The binder, an antibody Fv, covers a patch of a DUF971 domain-containing protein from Gammaproteobacteria where short helical stretches meet a loop. The patch mixes charged side chains, hydrophobic ones and exposed backbone.

Target sequence: MAANGASIHISSHTGNESVITAAELREAAMDAGSKRERIDKGFIEVSENIRITEINRVGSTGVNIHFSDGHRRAIYPYAYLSNLASLSDK

Starting binder: VH: EVQLQQSGPELVKPGASVKMSCKASGYLGPFPSIHWVKQKPGQGLEWIGYIIIYDGSTKYNEKFKGKATLTSDKSSSTAYMELSSLASEDSAVYYCARMESRGVLDYWGQGTLVTVSA VL: NIMMTQSPSSLAVSAGEKVTMSCKSSQSVLNKDSGRIYLAWYQQKPGQSPKLLIYWASKRFSGVPDRFTGSGSGTDFTLTISSVQAEDLAVYYCHQTYDNNTFGGGTKLEIK

Predicted complex (target, then binder):
């Protein structure tokens, strides 16, 4: 998994590379605040120029991602990232 | 590019139910919400509610609770709306539209005409 | 619930003229934490689905001509068309998404 502030890159078993943008990651955040916002509003408010500012390992199965809007609680299991990558490839 | 294709027009009798569909093609984002909007002939737009296709979560305008039921099938990227106990005031065009992270409806279906005829 | 009131209900102008229409909300649609105003404008031409014109009160959606300008704050919002074209014949709706969804009643624009 690699990141350049605007996106992350996910490699598959077949060698295919998928890209998930910072905006897609922020929209897909599953922390309690993000879940509540999504249910209440039907969308997550995302900055037009949102960027990834940090990626931190969480145990052996996922990462925490910080965003330029100050959101820092989002945790993404690697399996969840793989699912998101497959959706964005459609 | 996102496209929303709605099911065809319906002619139904009072008291019946109708179920219409809204199939999305293209990428909707990770948690797409599909909003439903009613428009009676010659009249304005009225928000019915939304469904988040991924997990089936819904929210309804109180006016439409008991009238409209929203469901989804995430494997086919399709949202459904069922209208029950149809009456003449339910005759309208029903639109589906995708809401995105700026809080706006950027892609709209073509509308499904429902005509309730005695 | 936030009520949205549009005025006038209809108006007619000649091509090339300037048009201004109003949308008022019963309470603020500003998210004070982000500074965003959850007010949008939609255009619905005869026989067509609505199309997004303006978001966040004043931002043009992609592909929208420069003659369309959204403005306003607080509870008072305006859509201006600086030089009306024949293809601008439509009903214009304002829409708030700060608390649920509410559309205004629409302003019908006719070209003389």
């Amino acid at each position: 998994m690699a990141a350049n502030g605007a996106s992350i890159h996910i490699s598959s078993h077949t060698g295919n590379e998928s890209v998930i943008t910072a905006a897609e990651l922020r929209e897909a955040a599953m922390d309690a605040g993000s879940k509540r916002e999504r249910i209440d509003k039907g969308f997550i408010e995302v900055s037009e120029n949102i960027r990834i500012t940090e990626i931190n390992r969480v145990g052996s199965t996922g990462v925490n991602i910080h965003f330029s809007d100050g959101h820092r609680r989002a945790i993404y299991p690697y399996a969840y990232l793989s699912n998101l990558a497959s959706l964005s490839d459609k | 590019e996102v496209q929303l294709q709605q099911s065809g027009p319906e002619l139904v009798k009072p008291g019946a139910s109708v179920k219409m569909s809204c199939k999305a093609s293209g990428y909707l984002g990770p948690f797409p919400s599909i909003h439903w909007v009613k428009q009676k002939p010659g009249q304005g737009l009225e928000w019915i509610g939304y469904i988040i296709i991924y997990d089936g979560s819904t929210k309804y305008n109180e006016k439409f609770k008991g009238k409209a039921t929203l469901t989804s099938d995430k494997s086919s990227s399709t949202a459904y709306m069922e209208l029950s106990s149809l009456a003449s005031e339910d005759s309208a065009v029903y639109y589906c539209a995708r809401m995105e992270s700026r809080g706006v409806l950027d892609y709209w279906g073509q509308g499904t005409l429902v005509t309730v005829s005695a | 619930n936030i009520m949205m009131t549009q005025s006038p209900s209809s108006l007619a102008v000649s091509a090339g003229e300037k048009v201004t229409m109003s949308c008022k909300s019963s309470q603020s649609v500003l998210n004070k934490d982000s500074g965003r105003i959850y007010l949008a404008w939609y255009q619905q031409k005869p026989g067509q689905s609505p199309k997004l014109l303006i978001y966040w009160a004043s931002k043009r959606f992609s592909g929208v001509p420069d003659r369309f300008t959204g403005s306003g704050s607080g509870t008072d919002f305006t859509l201006t068309i600086s030089s009306v074209q024949a293809e601008d014949l439509a009903v214009y709706y304002c829409h708030q998404t700060y608390d649920n969804n509410t559309f205004g009643g629409g302003t019908k624009l006719e070209i003389k």

All structures and binding effects here come from computation, and none has been measured in a laboratory. Numbering runs sequentially along each chain, not by an antibody scheme. Each mutant is compared with the parent sequence, the best design up to that point.

## Heavy-chain S33

Problem: Is S to T at heavy-chain position 33 tolerated without loss of predicted affinity?

Solution: Yes, predicted affinity is about unchanged. In CDR-H1, S33 rests against target G42 and hydrogen-bonds to its backbone. Threonine keeps a hydroxyl and both interactions, so its extra methyl seems to fit. The parent sequence stays.

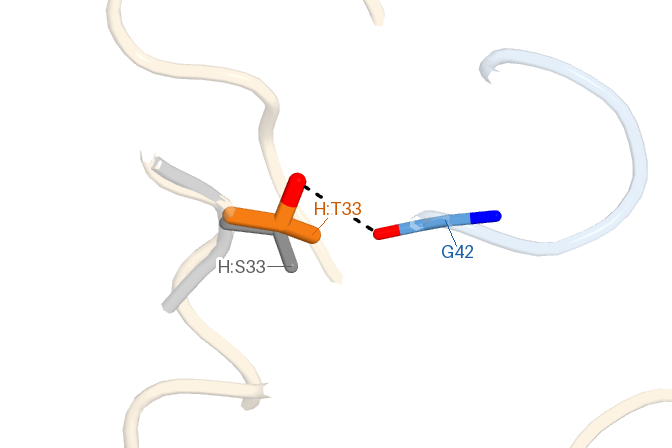
S to T at heavy-chain position 33 beside target G42, with the old side chain gray, the new one orange and the target blue. In every panel, a dashed line is a polar contact in that particular model; the description keeps to bonds found in a majority of the models.

## Heavy-chain G103

Problem: True or false: G to D at heavy-chain position 103 weakens predicted binding.

Solution: True, the mutant is predicted to be weaker and is dropped. This CDR-H3 glycine only grazes target F43. The aspartate cannot be placed reliably, so the cause is uncertain, though a charge may sit poorly beside that hydrophobic ring.

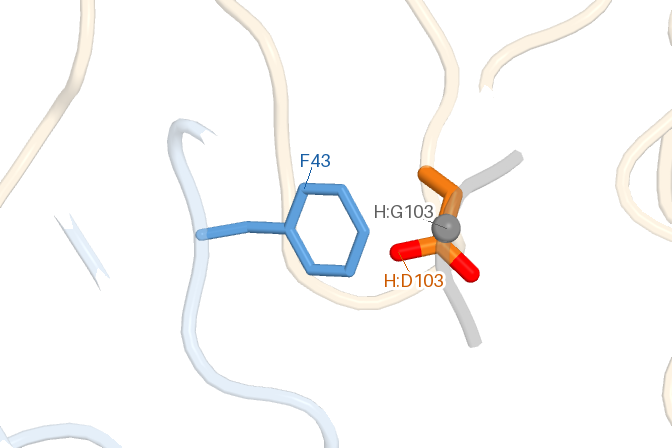
G to D at heavy-chain position 103, with target F43.

## Light-chain S34

Problem: How would you describe the impact of S to F at light-chain position 34 on predicted binding?

Solution: Negligible, most likely. In CDR-L1, serine's hydrogen bond to target E45 gives way to phenylalanine's packing against E45 and S47, while heavy-chain S101 loses its packing on target E27 and V46. Gains and losses may cancel, and serine stays.

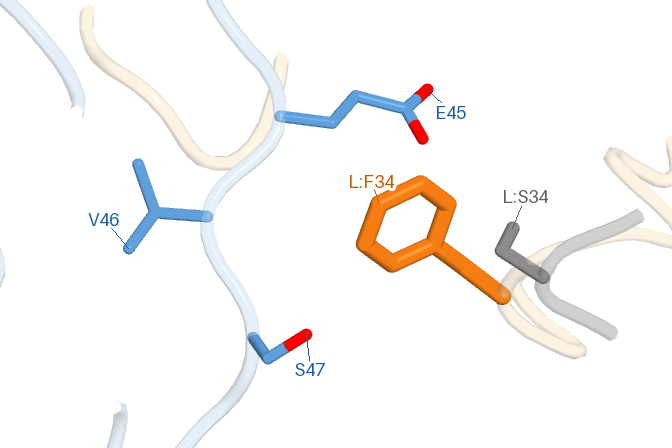
S to F at light-chain position 34, with target E45, V46 and S47.

## Heavy-chain S33 again

Problem: Does S to R at heavy-chain position 33 leave predicted binding unchanged?

Solution: No, predicted binding goes down. Serine bonds to the backbone of target G42, whereas arginine has no dependable modelled position. Since threonine is tolerated, the site may suit a small hydroxyl side chain better than a long, charged one. Serine remains.

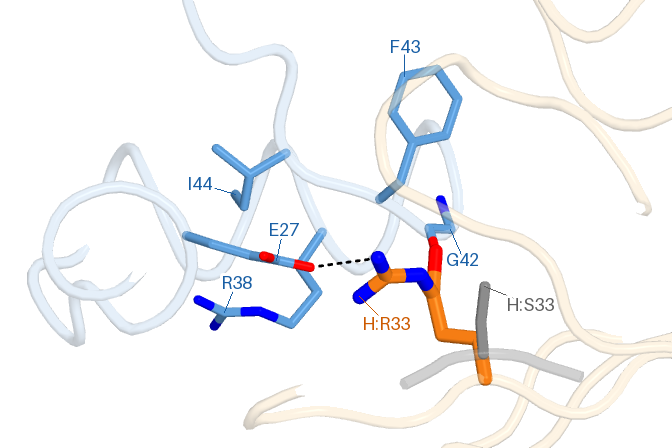
S to R at heavy-chain position 33, with target E27, R38, G42, F43 and I44.

## Light-chain S34 again

Problem: Should I prioritize S to T at light-chain position 34 when choosing which binders to make?

Solution: There is no particular reason to; predicted binding holds level, so the parent sequence stands. Threonine touches target E45 without serine's hydrogen bond. Both substitutions here give up that bond at no clear cost, perhaps because light-chain N31, R36 and Y38 also engage E45.

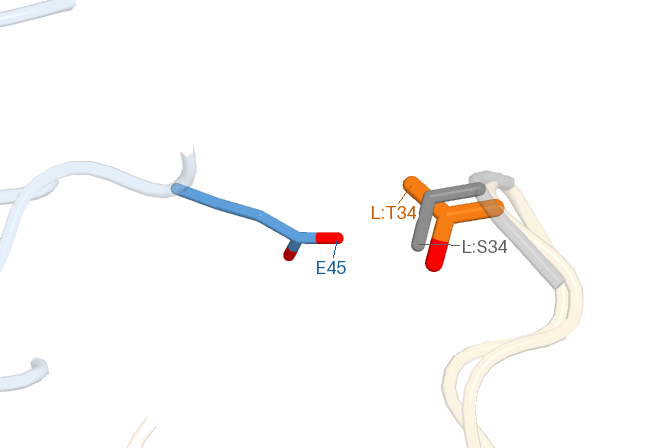
S to T at light-chain position 34, with target E45.

## Heavy-chain F31

Problem: Is F to V at heavy-chain position 31 tolerated without loss of predicted affinity?

Solution: Yes, computed affinity hardly moves. The CDR-H1 phenylalanine lies against target A28, M30 and R38. The smaller valine retains A28 and R38, and heavy-chain Y54 takes up contact with M30, which may compensate. Phenylalanine is retained.

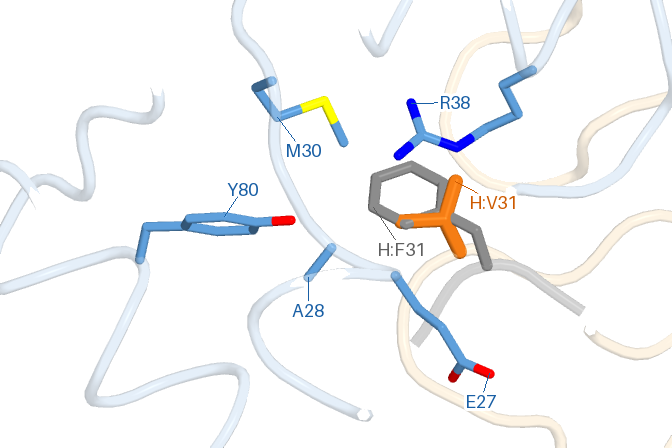
F to V at heavy-chain position 31, with target E27, A28, M30, R38 and Y80.

## Light-chain Y55

Problem: True or false: Y to I at light-chain position 55 weakens predicted binding.

Solution: False; predicted binding barely shifts. Neither residue makes lasting target contact from this framework position. Heavy-chain S33 loses its packing on target G42, and light-chain R36 its bond to the target V46 backbone, without evident penalty. The substitution is not kept.

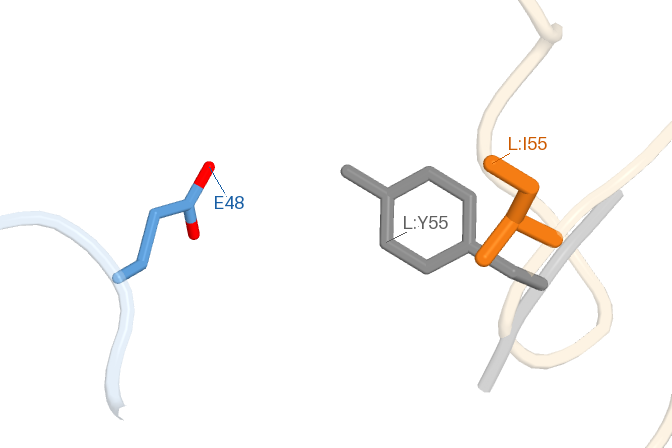
Y to I at light-chain position 55, with target E48.

## Light-chain R36

Problem: How would you describe the impact of R to Y at light-chain position 36 on predicted binding?

Solution: Positive, most likely, and this mutant becomes the parent sequence. The CDR-L1 arginine forms a salt bridge with target E45 and a hydrogen bond to the V46 backbone. Tyrosine gives up both, but preserves packing on E45 and S47 and bonds to the E48 backbone. Heavy-chain Y50 also gains a bond to the backbone of target R38, and heavy-chain S101 a backbone-to-backbone bond with target V46. A rigid ring with a polar tip may seat this loop better than a flexible charged side chain.

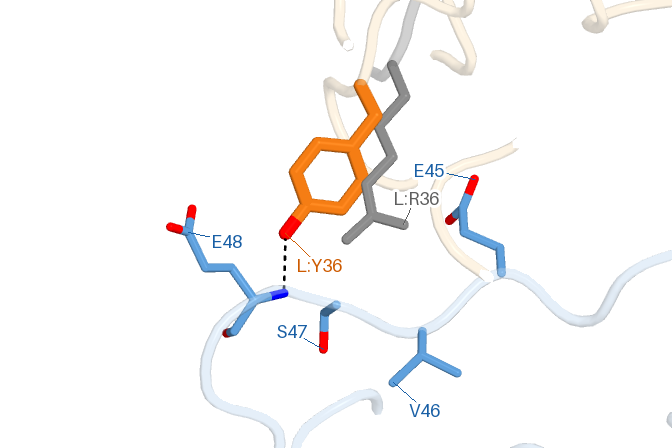
R to Y at light-chain position 36, with target E45, V46, S47 and E48.

## Heavy-chain S101

Problem: Does S to Y at heavy-chain position 101 leave predicted binding unchanged?

Solution: No, predicted binding falls, so serine stays. Tyrosine still packs against target E27 and V46, but loses serine's hydrogen bond to E27 and the backbone bond with V46. Its bulk may keep CDR-H3 from approaching closely enough.

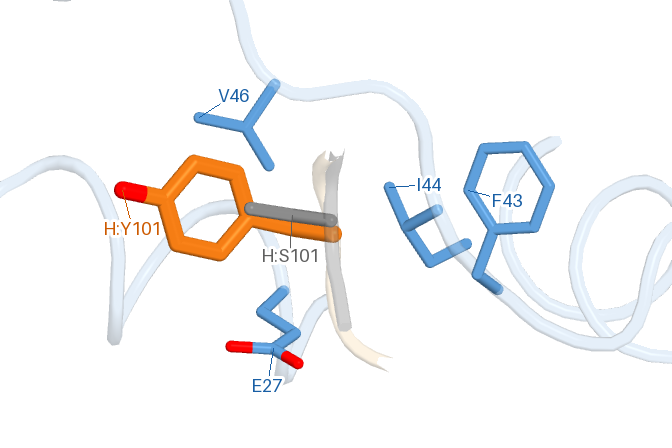
S to Y at heavy-chain position 101, with target E27, F43, I44 and V46.

## Heavy-chain D55

Problem: Should I prioritize D to Y at heavy-chain position 55 when choosing which binders to make?

Solution: Yes; predicted binding rises greatly, making this the new parent sequence. The CDR-H2 aspartate has no stable target contact. Tyrosine lies against target K35, R38 and I39 and hydrogen-bonds to R38. Lysine and arginine have long hydrocarbon stems, which probably offer the ring a surface alongside I39.

Nearby, heavy-chain Y50 exchanges its bond to the target R38 backbone for bonds to the D40 and K41 backbone, and heavy-chain I52 reaches target G42. Heavy-chain P30 loses touch with target E27.

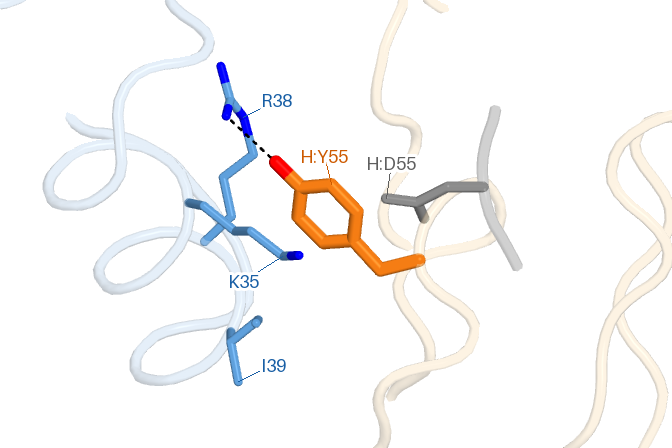
D to Y at heavy-chain position 55, with target K35, R38 and I39.

## Heavy-chain Y55

Problem: Is Y to Q at heavy-chain position 55 tolerated without loss of predicted affinity?

Solution: No, predicted affinity drops steeply, and tyrosine stays. Glutamine keeps a hydrogen bond to target R38 but none of the ring's packing. The contacts just gained by heavy-chain Y50 and I52 vanish too. The hydrogen bond alone appears insufficient.

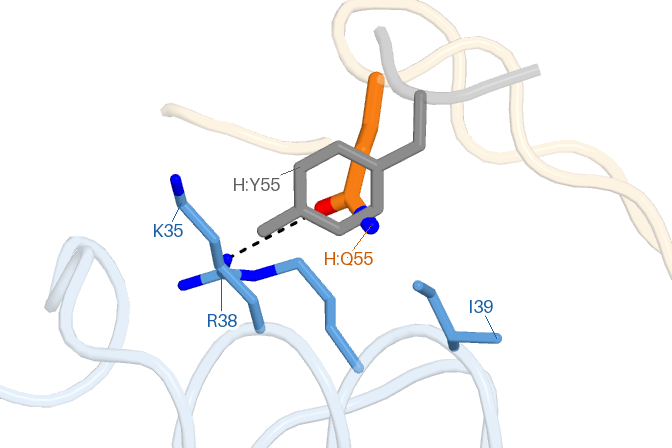
Y to Q at heavy-chain position 55, with target K35, R38 and I39.

## Heavy-chain S57

Problem: True or false: S to I at heavy-chain position 57 weakens predicted binding.

Solution: True, the mutant is predicted to be far weaker and is discarded. Both residues touch target I39 from CDR-H2. With isoleucine, however, heavy-chain Y50 loses its bond to the target K41 backbone, I52 its contact with target G42, and Y55 its packing on target R38. The larger side chain may displace its neighbors.

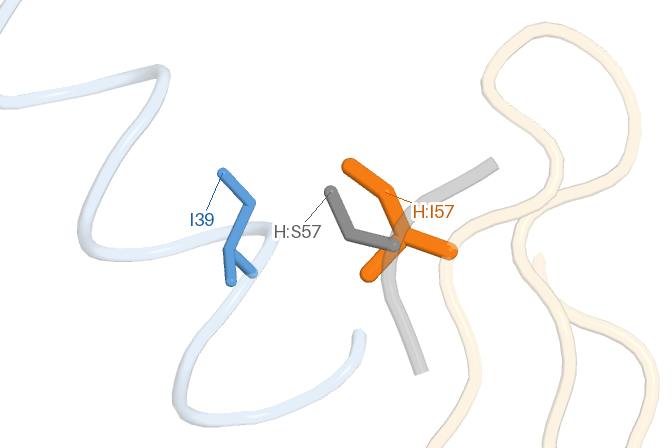
S to I at heavy-chain position 57, with target I39.

## Light-chain W56

Problem: How would you describe the impact of W to Y at light-chain position 56 on predicted binding?

Solution: Negligible, most likely. The CDR-L2 tryptophan rests on target E48, while the smaller tyrosine only brushes target V46. The E48 contact therefore seems to contribute little. The parent sequence is unchanged.

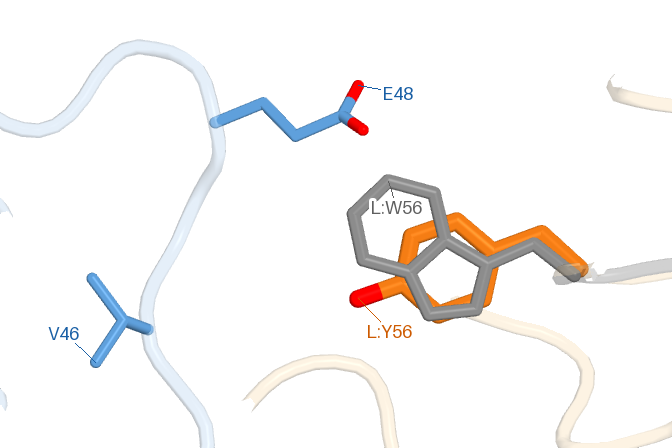
W to Y at light-chain position 56, with target V46 and E48.

## Heavy-chain Y55 again

Problem: Does Y to H at heavy-chain position 55 leave predicted binding unchanged?

Solution: No, predicted binding falls sharply, so tyrosine is kept. Histidine holds none of tyrosine's target contacts. Heavy-chain P30 and S33 regain packing on target E27 and G42 respectively, but the recent gains of heavy-chain Y50 and I52 disappear. A shorter, more polar ring apparently cannot cover the same surface.

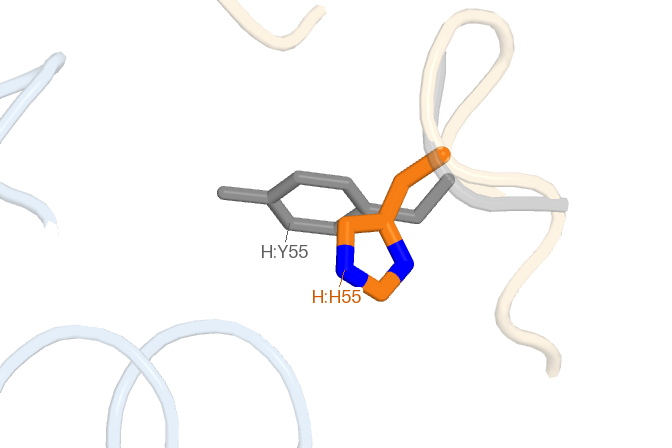
Y to H at heavy-chain position 55, with the old binder laid onto the new pose and no target residue near enough to draw.

## Heavy-chain S57 again

Problem: Should I prioritize S to L at heavy-chain position 57 when choosing which binders to make?

Solution: No; predicted binding falls a long way, and serine stays. Leucine still touches target I39, but heavy-chain Y50 loses its bonds to the target D40 and K41 backbone, and heavy-chain I52 leaves target G42. As with isoleucine, added bulk seems to unsettle CDR-H2.

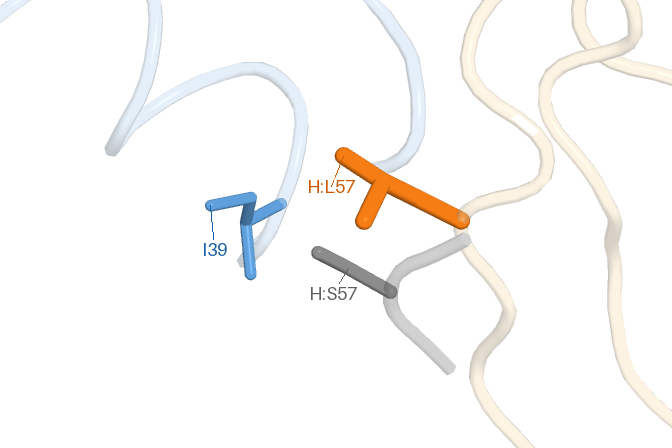
S to L at heavy-chain position 57, with target I39.

## What this target wants

The best design carries R to Y at light-chain position 36 and D to Y at heavy-chain position 55. It is predicted to bind far better than the start, with moderate confidence in the modelled interface.

Final binder: VH: EVQLQQSGPELVKPGASVKMSCKASGYLGPFPSIHWVKQKPGQGLEWIGYIIIYYGSTKYNEKFKGKATLTSDKSSSTAYMELSSLASEDSAVYYCARMESRGVLDYWGQGTLVTVSA VL: NIMMTQSPSSLAVSAGEKVTMSCKSSQSVLNKDSGYIYLAWYQQKPGQSPKLLIYWASKRFSGVPDRFTGSGSGTDFTLTISSVQAEDLAVYYCHQTYDNNTFGGGTKLEIK

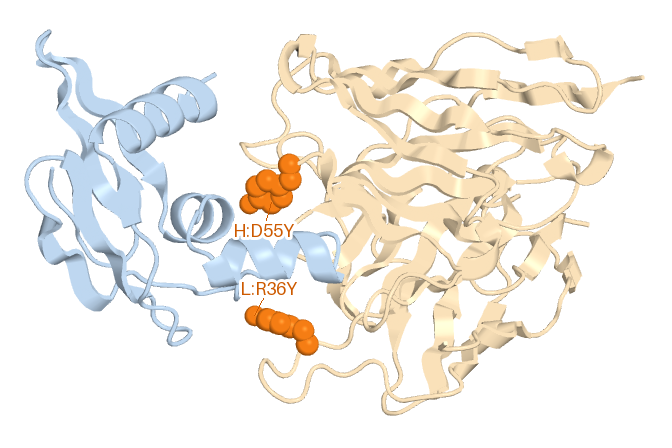
The whole final complex, with the target pale blue, the binder pale orange and the side chains that differ from the start as orange spheres.

The predictions favor tyrosine at heavy-chain 55, covering target K35, R38 and I39, and at light-chain 36, along target E45, S47 and E48. Heavy-chain Y50 bonds to the target backbone from I39 to G42, while light-chain N31 and Y38 bond to target E45, though none of these three is varied. Heavy-chain 31 and light-chain 34, 55 and 56 tolerate the alternatives tried.

Elsewhere on the heavy chain, the predictions favor small residues: serine or threonine at 33, serine at 57 and 101, and glycine at 103. They argue against the bulky or charged replacements tried there, and against aspartate, glutamine or histidine at heavy-chain 55.